# Side-chain substitutions in a minibinder against a cyanobacterial cupin

The starting design is a 92-residue, four-helix minibinder that sits against a cupin type-2 domain-containing protein from Cyanobacteriota, mainly through helices 2 and 3 and the loop between them. All structures and outcomes here are computed predictions, and real binding may differ.

Target sequence: MKKLSLILPLAILTFGSIAVKSQDTSPNTYTQSVTREVLANGYPTQDKKQILELVRYTIAPKTKLPIHIHPGMQIERVESGTLTYTVVDGEAKITKANGTEVILKKGKTIDITVGDALVEPGGMVHYGENKTNSPVILLSASLFDAKQPKSILINPQNK

Starting design: MSKKEELKELAKEIREAVKEEGKVAVLTELVNMAAFVANSRALDRAATKLAKGKSLSKEELEEVLKELSKFYAEQYGFDYDEVYEILKEIFE

The two are predicted to dock like this:
């Protein structure tokens, strides 16, 4: 394991797997593994302990996100590119762009692309990966406890 | 490895990344990853601003370095003040 991967979050590891010490990097090809842009948020009137956020995530090419859980529900739609999405434990509901619904079960992986959407219940163990050469853009709505971390990372070594 | 050795390795990796990619690129990486995990308005605002290609003000940078230091202290058990001094040295 590289020294950087021991100290930095897994997103840096994914960046390190793609760009760190890359023999083929271009000048200014700085690649963040995941970029988070908060577009809007609010506190529901009936439960101000929660926050509803609308976020744009950009996942760099050749990036594998860490295995994690969220403290609440997150709903996402693929705006650009193709995300390879894996459920490690629990289930996710995917609504394909054509309206077809799929339940992605424990241990299963699916590619979701432009117009596909998914529902991640809180506590489901999952991760996404961009195996492509283009950015993946997600529009994400989340309803989380306003005081808890947005993600709890699952250490790969503990699997 | 001791926490002191781990922090020295973190600092070395960040400095090497800055040398290879520049301060803005590396800061953006750290902010994005910390914002992915931590519940921090300052990190969220910085992540959003950097995603738009904008610079952080001196005050915003100071706030971000404090939040990153808190993130590393909470996630990896480093001493907050030691992390903060390292990040200031590199990014201010």
């Amino acid at each position: 394991m590289k020294k950087l991967s021991l100290i930095l979050p897994l997103a840096i590891l994914t960046f390190g797997s793609i760009a760190v010490k890359s023999q083929d990097t271009s000048p200014n090809t700085y690649t963040q593994s995941v970029t988070r842009e908060v577009l809007a948020n609010g506190y529901p009137t009936q439960d101000k302990k929660q926050i509803l956020e609308l976020v744009r995530y950009t996942i760099a090419p050749k990036t594998k996100l860490p295995i994690h859980i969220h403290p609440g529900m997150q709903i996402e739609r693929v705006e650009s590119g193709t995300l390879t999405y894996t459920v490690v434990d629990g289930e996710a509901k995917i609504t394909k762009a054509n309206g077809t619904e799929v339940i992605l079960k424990k241990g299963k992986t699916i590619d979701i692309t432009v117009g596909d959407a998914l529902v991640e219940p809180g506590g489901m163990v999952h991760y996404g990966e961009n195996k492509t050469n283009s950015p993946v853009i997600l529009l994400s709505a989340s309803l989380f406890d306003a005081k808890q971390p947005k993600s709890i990372l699952i250490n790969p070594q503990n699997k | 490895m001791s926490k002191k050795e781990e922090l020295k390795e973190l600092a070395k990796e960040i400095r090497e990344a800055v040398k290879e990619e520049g301060k803005v690129a590396v800061l953006t990486e750290l902010v994005n990853m910390a914002a992915f995990v931590a519940n921090s308005r300052a990190l969220d605002r910085a992540a959003t601003k950097l995603a738009k290609g904008k610079s952080l003000s001196k005050e915003e940078l100071e706030e971000v370095l404090k939040e990153l230091s808190k993130f590393y202290a909470e996630q990896y058990g480093f001493d907050y003040d030691e992390v903060y001094e390292i990040l200031k040295e590199i990014f201010e």

Residues belong to the binder unless marked as the target's. Residues 35–39 form hydrogen bonds with target Ala146, Lys150 and Ser151, while Phe36 rests against target Val34, His68, Ser151 and Leu153. On helix 3, Asp44 forms salt bridges with target Arg36 and Lys150, and Thr48 lies against target Glu37. Each variant is compared with the parent sequence, the best design up to that point.

## 1. Glu9→Asp + Val37→Tyr + Arg41→Val

Glu9→Asp + Val37→Tyr + Arg41→Val is predicted to impair binding severely. In the parent sequence, Val37 pairs its backbone with that of target Lys150 and touches target Leu153, Arg41 hydrogen-bonds to target Tyr43, and Glu9 has no stable partner. The variant cannot be placed reliably. Tyrosine may crowd the backbone pairing, though its effect is not isolated.

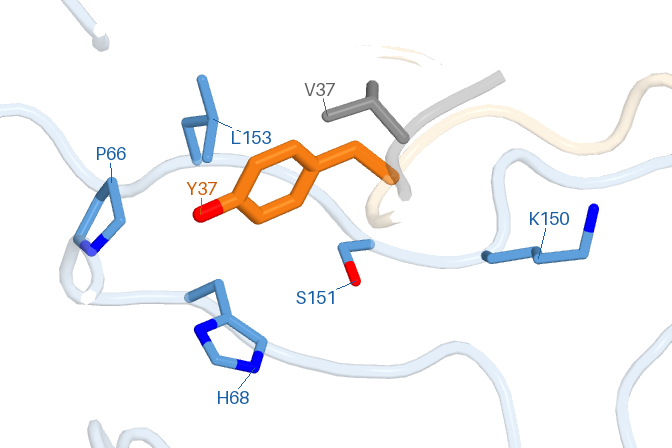
Val37→Tyr is shown with the old side chain in gray, the new one in orange, and target residues including Lys150, Ser151 and Leu153 in blue. Here and below, any dashes link polar atoms that lie close in one sampled model; the text follows the consensus of the predictions, so the two can differ.

## 2. Ala47→Ser + Lys52→Arg

With Ala47→Ser + Lys52→Arg, the design is predicted to bind far better. Both original residues only graze the target. Ser47 now hydrogen-bonds to the backbone of target Arg36, and Arg52 forms a salt bridge with target Glu37, which Ala51 also meets as the binder shifts. The added hydroxyl and broader guanidinium group plausibly secure helix 3 along this strand. Both substitutions are carried forward.

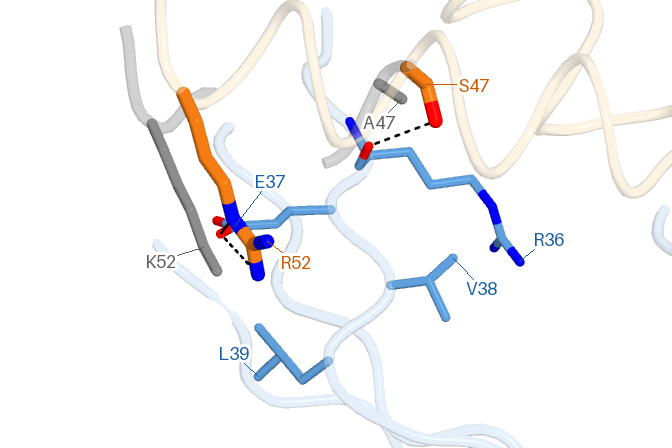
Lys52→Arg and Ala47→Ser are shown with target Arg36, Glu37, Val38 and Leu39.

## 3. Glu13→Gln + Ala35→Arg

The variant Glu13→Gln + Ala35→Arg ranks far worse. Beforehand, Glu13 touches target Ser5 and the Ala35 backbone hydrogen-bonds to target Lys150; afterwards, no dependable arrangement emerges. A long, positive arginine may be ill suited to a spot near that lysine, but the change at position 13 could also contribute.

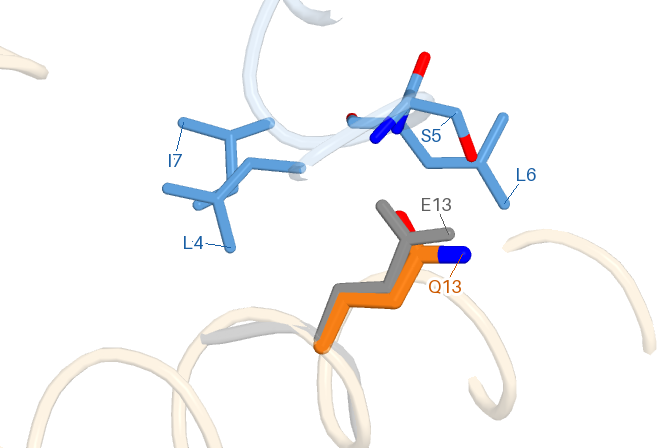
Glu13→Gln is overlaid on the earlier design's pose, beside target Leu4, Ser5, Leu6 and Ile7.

## 4. Glu13→His + Val26→Trp + Asp44→Gly

Glu13→His + Val26→Trp + Asp44→Gly is expected to hurt greatly. Glycine gives up the salt bridges to target Arg36 and Lys150, and the displaced binder loses the bonds from Ala35 and Ala38 to that lysine. Position 13 moves from target Ser5 to target Thr25 and Pro27, and Trp26 newly reaches target Pro27 and Thr31. These gains apparently cannot replace the charged anchor.

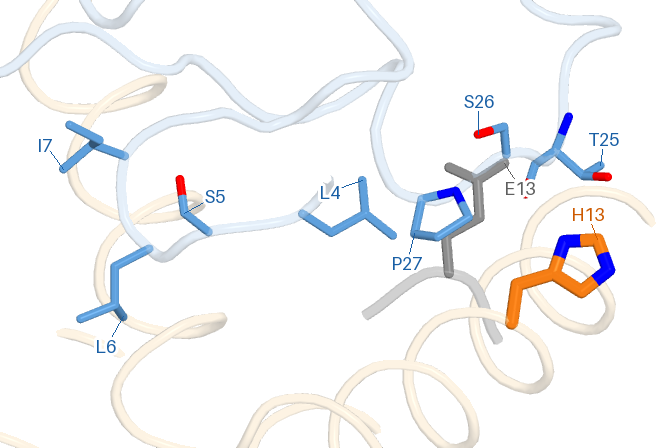
Glu13→His is shown with target residues including Ser5, Thr25 and Pro27.

## 5. Phe36→Asn + Ala38→Glu + Asp44→Phe

Combining Phe36→Asn + Ala38→Glu + Asp44→Phe is predicted to impair binding sharply, and the binder's placement becomes uncertain. The variant removes the ring lying against target His68 and Ser151, as well as the carboxylate bridging target Arg36 and Lys150. Although the Ala38 backbone bonds to that lysine in the parent sequence, a negative charge introduced there does not rescue the combination.

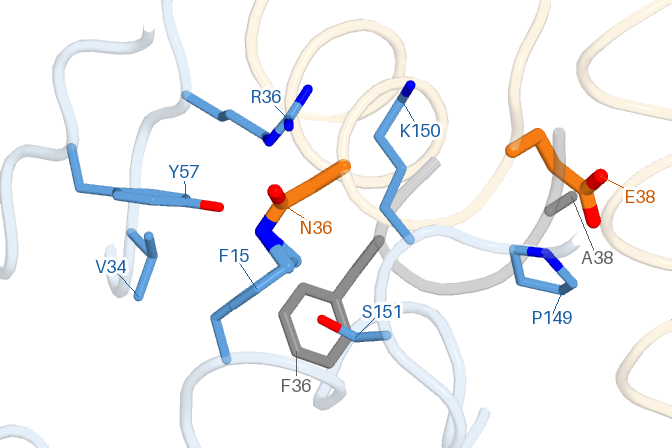
Phe36→Asn and Ala38→Glu appear with target residues including Arg36, Tyr57, Lys150 and Ser151.

## 6. Glu9→Ile + Phe36→Asn + Asn39→Ser

Glu9→Ile + Phe36→Asn + Asn39→Ser ranks about level with the parent sequence and is not kept. Asn36 and Ser39 lose their predecessors' packing but preserve hydrogen bonds to target Ser151 and Ala146, respectively. Position 9 still lacks a stable contact. Since Asn36 is tolerated here, the decline in variant 5 more likely involves Glu38 or Phe44.

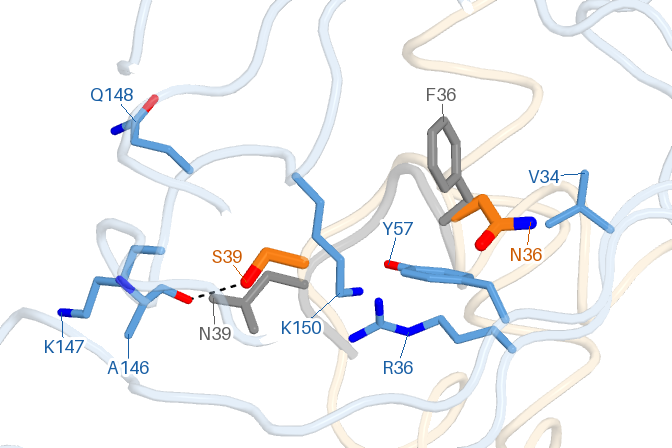
Phe36→Asn and Asn39→Ser are drawn with target residues including Tyr57, Ala146, Lys147 and Gln148.

## 7. Leu10→Phe + Glu29→Asp + Asn39→Asp

A design bearing Leu10→Phe + Glu29→Asp + Asn39→Asp is predicted to bind much worse, and it has no well-defined position on the target. In the parent sequence, Leu10 makes no stable contact, Glu29 engages target Gln32 and Ser33, and Asn39 bonds to the backbone of target Ala146. Aspartate shortens the reach at 29 and removes a hydrogen-bond donor at 39, either of which might leave a charge poorly paired.

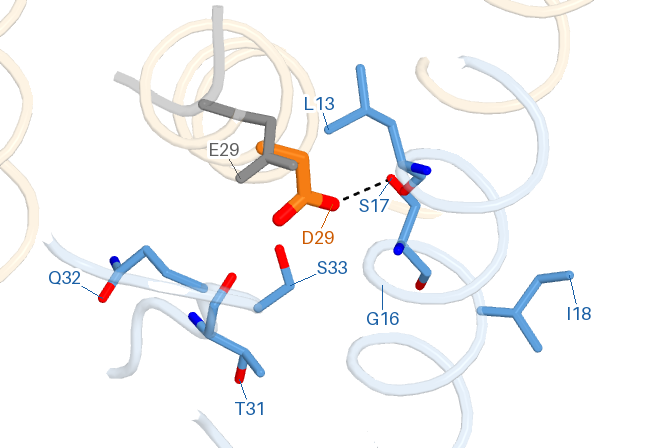
Glu29→Asp is shown among target residues including Thr31, Gln32 and Ser33.

## 8. Leu10→His + Glu21→Lys + Gln75→Asn

Leu10→His + Glu21→Lys + Gln75→Asn is expected to help. The binder repositions, bringing His10 and Met33 against target Leu13 and giving Asn39 another backbone partner, target Asp145. Position 21 loosens its contact with target Ile18, Asn75 just brushes target Ser5, and Ala35 loses its bond to target Lys150. The benefit may come from the overall repositioning. All three substitutions enter the parent sequence.

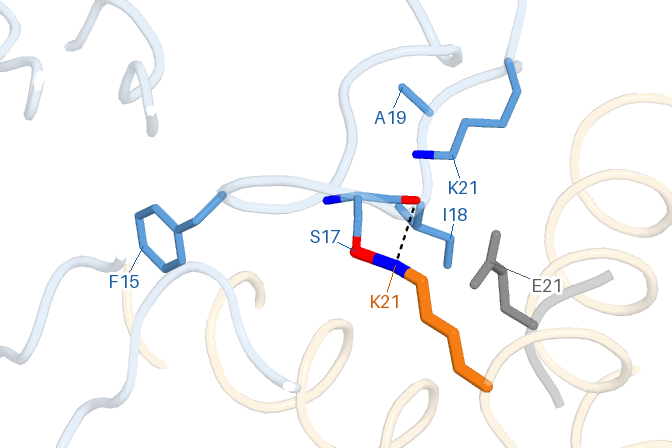
Glu21→Lys appears beside target residues including Phe15, Ser17 and Ile18.

## 9. Arg52→Pro + Tyr72→Ser + Glu74→Ser

With Arg52→Pro + Tyr72→Ser + Glu74→Ser, the design ranks far worse, and its modelled complex is unreliable. Proline cannot reproduce the salt bridge to target Glu37 and may distort helix 3. Serine removes the ring that Tyr72 sets against target Leu13, whereas Glu74 has no stable contact to lose.

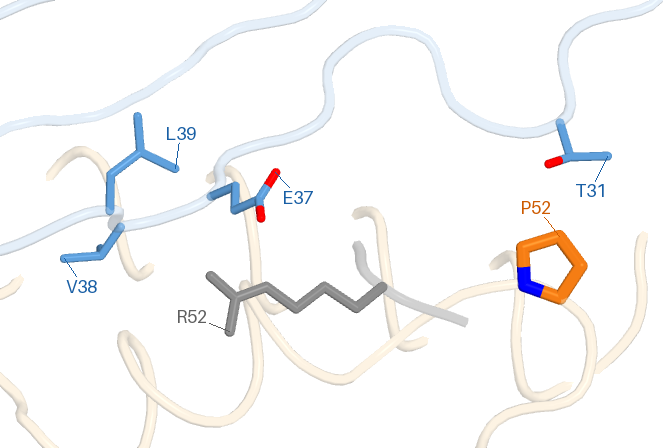
Arg52→Pro is overlaid on the earlier design's pose, with target Thr31, Glu37, Val38 and Leu39.

## 10. Asn39→Tyr + Ser47→Trp + Thr48→His

Asn39→Tyr + Ser47→Trp + Thr48→His is predicted to impair binding strongly. All three original side chains hydrogen-bond to the target's backbone: Asn39 to target Asp145, Ala146 and Gln148, Ser47 to target Arg36, and Thr48 to target Val38. The variant finds no convincing fit, perhaps because aromatic rings are too large for such close approaches.

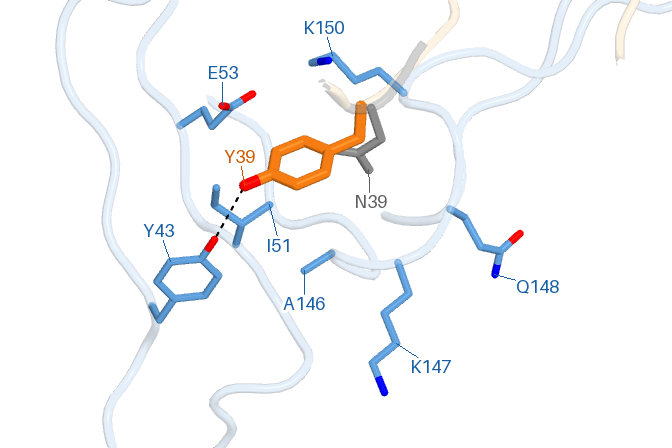
Asn39→Tyr is drawn with target residues including Ala146, Lys147, Gln148 and Lys150.

## 11. Glu13→Ala + Glu29→Ser

The pair Glu13→Ala + Glu29→Ser is expected to hurt. Position 13 loses faint contacts with target Leu10 and Ala11, and position 29 exchanges target Thr14, Gln32 and Ser33 for target Thr31. As the binder moves, packing by Asn39, Arg41 and Tyr72 is also lost, which may outweigh a new contact between Asn32 and target Val34.

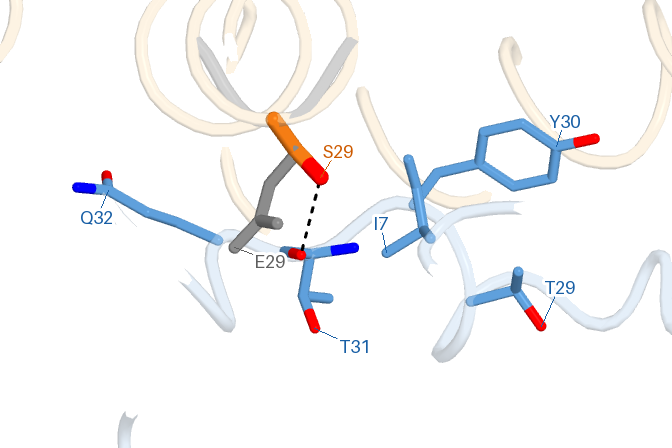
Glu29→Ser is shown with the old binder overlaid on the new pose, near target Tyr30, Thr31 and Gln32.

## 12. Asn32→Tyr + Thr48→Met

After Asn32→Tyr + Thr48→Met, the design is predicted to bind far worse. In the parent sequence, Asn32 and Thr48 hydrogen-bond to the backbone of one strand, at target Val34 and Val38. The variant cannot be positioned with confidence, possibly because larger side chains hold the helices away from that strand.

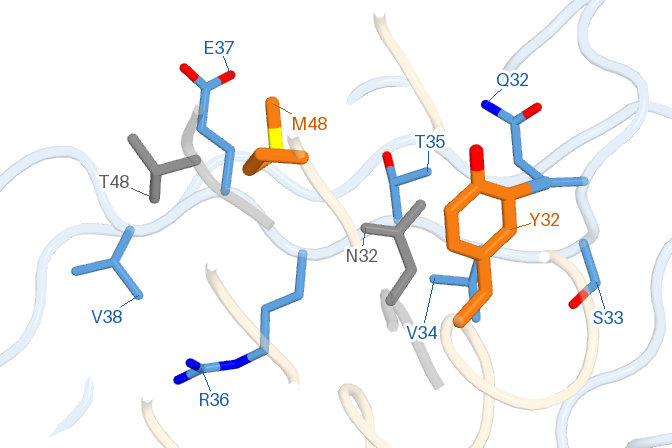
Asn32→Tyr and Thr48→Met appear alongside target Gln32 through Val38.

## 13. Glu6→Asp + Thr48→Ser + Ala51→Gln

Glu6→Asp + Thr48→Ser + Ala51→Gln ranks much worse. Despite keeping a hydroxyl, Ser48 loses both the packing against target Glu37 and the bond to target Val38. The binder shifts, with Asp6 meeting target Met1, Gln51 leaning on target Thr35, and Asn32 losing its bond to target Val34. The threonine methyl group may help seat helix 3, or the longer Gln51 may displace it.

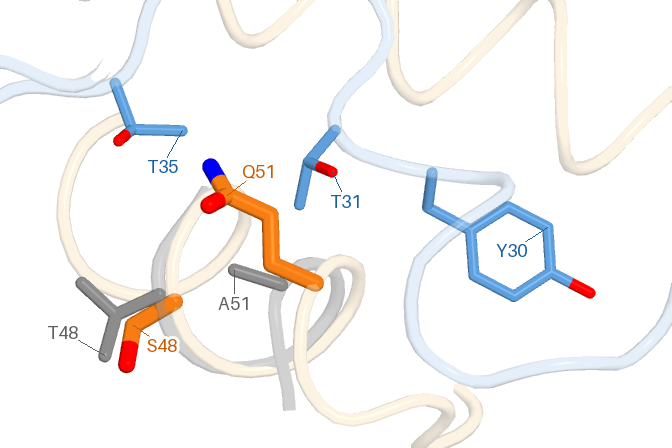
Ala51→Gln and Thr48→Ser are shown with the old binder overlaid on the new pose, beside target Tyr30, Thr31 and Thr35.

## 14. Glu6→Leu + Glu13→Ala

Introducing Glu6→Leu + Glu13→Ala is predicted to impair binding. Position 6 grazes target Leu10 either way, Ala13 again loses marginal contacts, and Arg41 leaves target Ile51. These small changes do not clearly explain the result. Every variant replacing Glu13 ranks lower, although none replaces it alone.

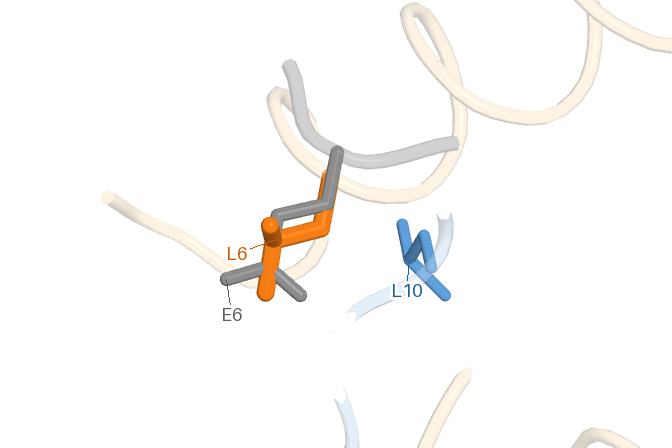
Glu6→Leu is drawn beside target Leu10.

## 15. Asn32→Ala + Arg41→Pro + Tyr76→Leu

Predicted binding is essentially unchanged by Asn32→Ala + Arg41→Pro + Tyr76→Leu, so the parent sequence stands. Ala32 trades a hydrogen bond to target Val34 for packing against target Thr35. Pro41 gives up target Ile51 but removes a positive charge near target Lys150. Leu76 meets target Pro9 in place of target Leu8, Leu10 and Leu13. Gains and losses may roughly cancel.

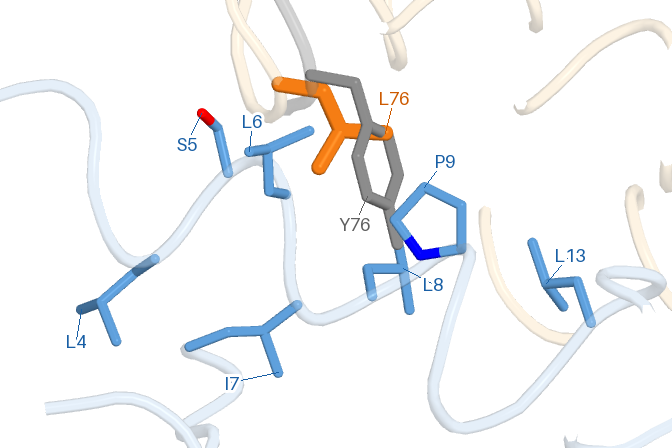
Tyr76→Leu appears with target residues including Leu8, Pro9 and Leu13.

## 16. Glu29→Ser + Asn32→Ala + Ala38→Met

Glu29→Ser + Asn32→Ala + Ala38→Met is predicted to improve binding, and all three are kept. Ser29 hydrogen-bonds to the backbone of target Tyr30, Gln32 and Val34, while Ala32 leaves target Phe15 and nestles against target Val34, Thr35 and Arg36. Met38 bonds through its backbone to target Lys150, which Ala38 only brushes. His10 and Met33 release target Leu13, and Leu30 gains target Tyr30.

Small side chains at both 29 and 32 may let helix 2 settle closer. Neither brings an improvement in its earlier setting (variants 11 and 15), so the benefit may depend on their pairing or on Met38.

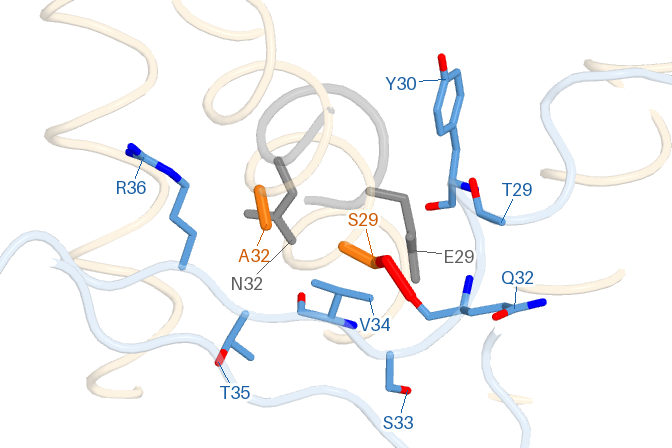
Glu29→Ser and Asn32→Ala are shown with target residues including Tyr30, Gln32, Val34, Thr35 and Arg36.

## The best design and what the target favors

Variant 16 is the best overall, ranking far better than the starting design, and its interface is predicted with confidence. It carries Leu10→His + Glu21→Lys + Glu29→Ser + Asn32→Ala + Ala38→Met + Ala47→Ser + Lys52→Arg + Gln75→Asn.

Final design: MSKKEELKEHAKEIREAVKEKGKVAVLTSLVAMAAFVMNSRALDRASTKLARGKSLSKEELEEVLKELSKFYAENYGFDYDEVYEILKEIFE

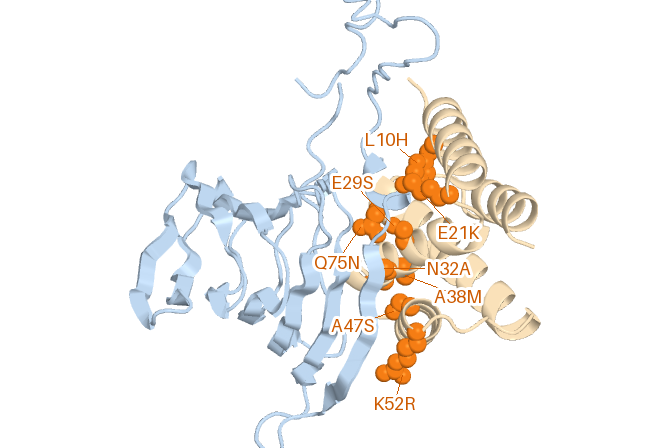
The whole final complex is shown with the target in pale blue, the binder in pale orange, and side chains that differ from the start as orange spheres.

Because substitutions come in groups, preferences at single positions are inferences. Along target Arg36–Val38, the predictions favor complementary charges and compact hydroxyl side chains on helix 3. Asp44 bridges target Arg36 and Lys150, Arg52 pairs with target Glu37, and Ser47 and Thr48 bond to the strand's backbone.

On helix 2, they favor small Ser29 and Ala32 against target Tyr30–Arg36, in the company of Met38. Residues 35–38 hold target Lys150 and Ser151 largely through backbone hydrogen bonds, which may explain why the Phe36 ring appears replaceable. Position 39 suits a small, neutral, polar residue such as asparagine or serine. Contacts from helices 1 and 4 vary with the pose and are a less certain guide, though keeping Glu13 appears prudent.

The predictions disfavor combinations that remove Asp44, replace Thr48 even with serine, put proline at 52, add acidic residues at 38 or 39, or introduce bulky side chains at 32, 35, 37, 39 or 47.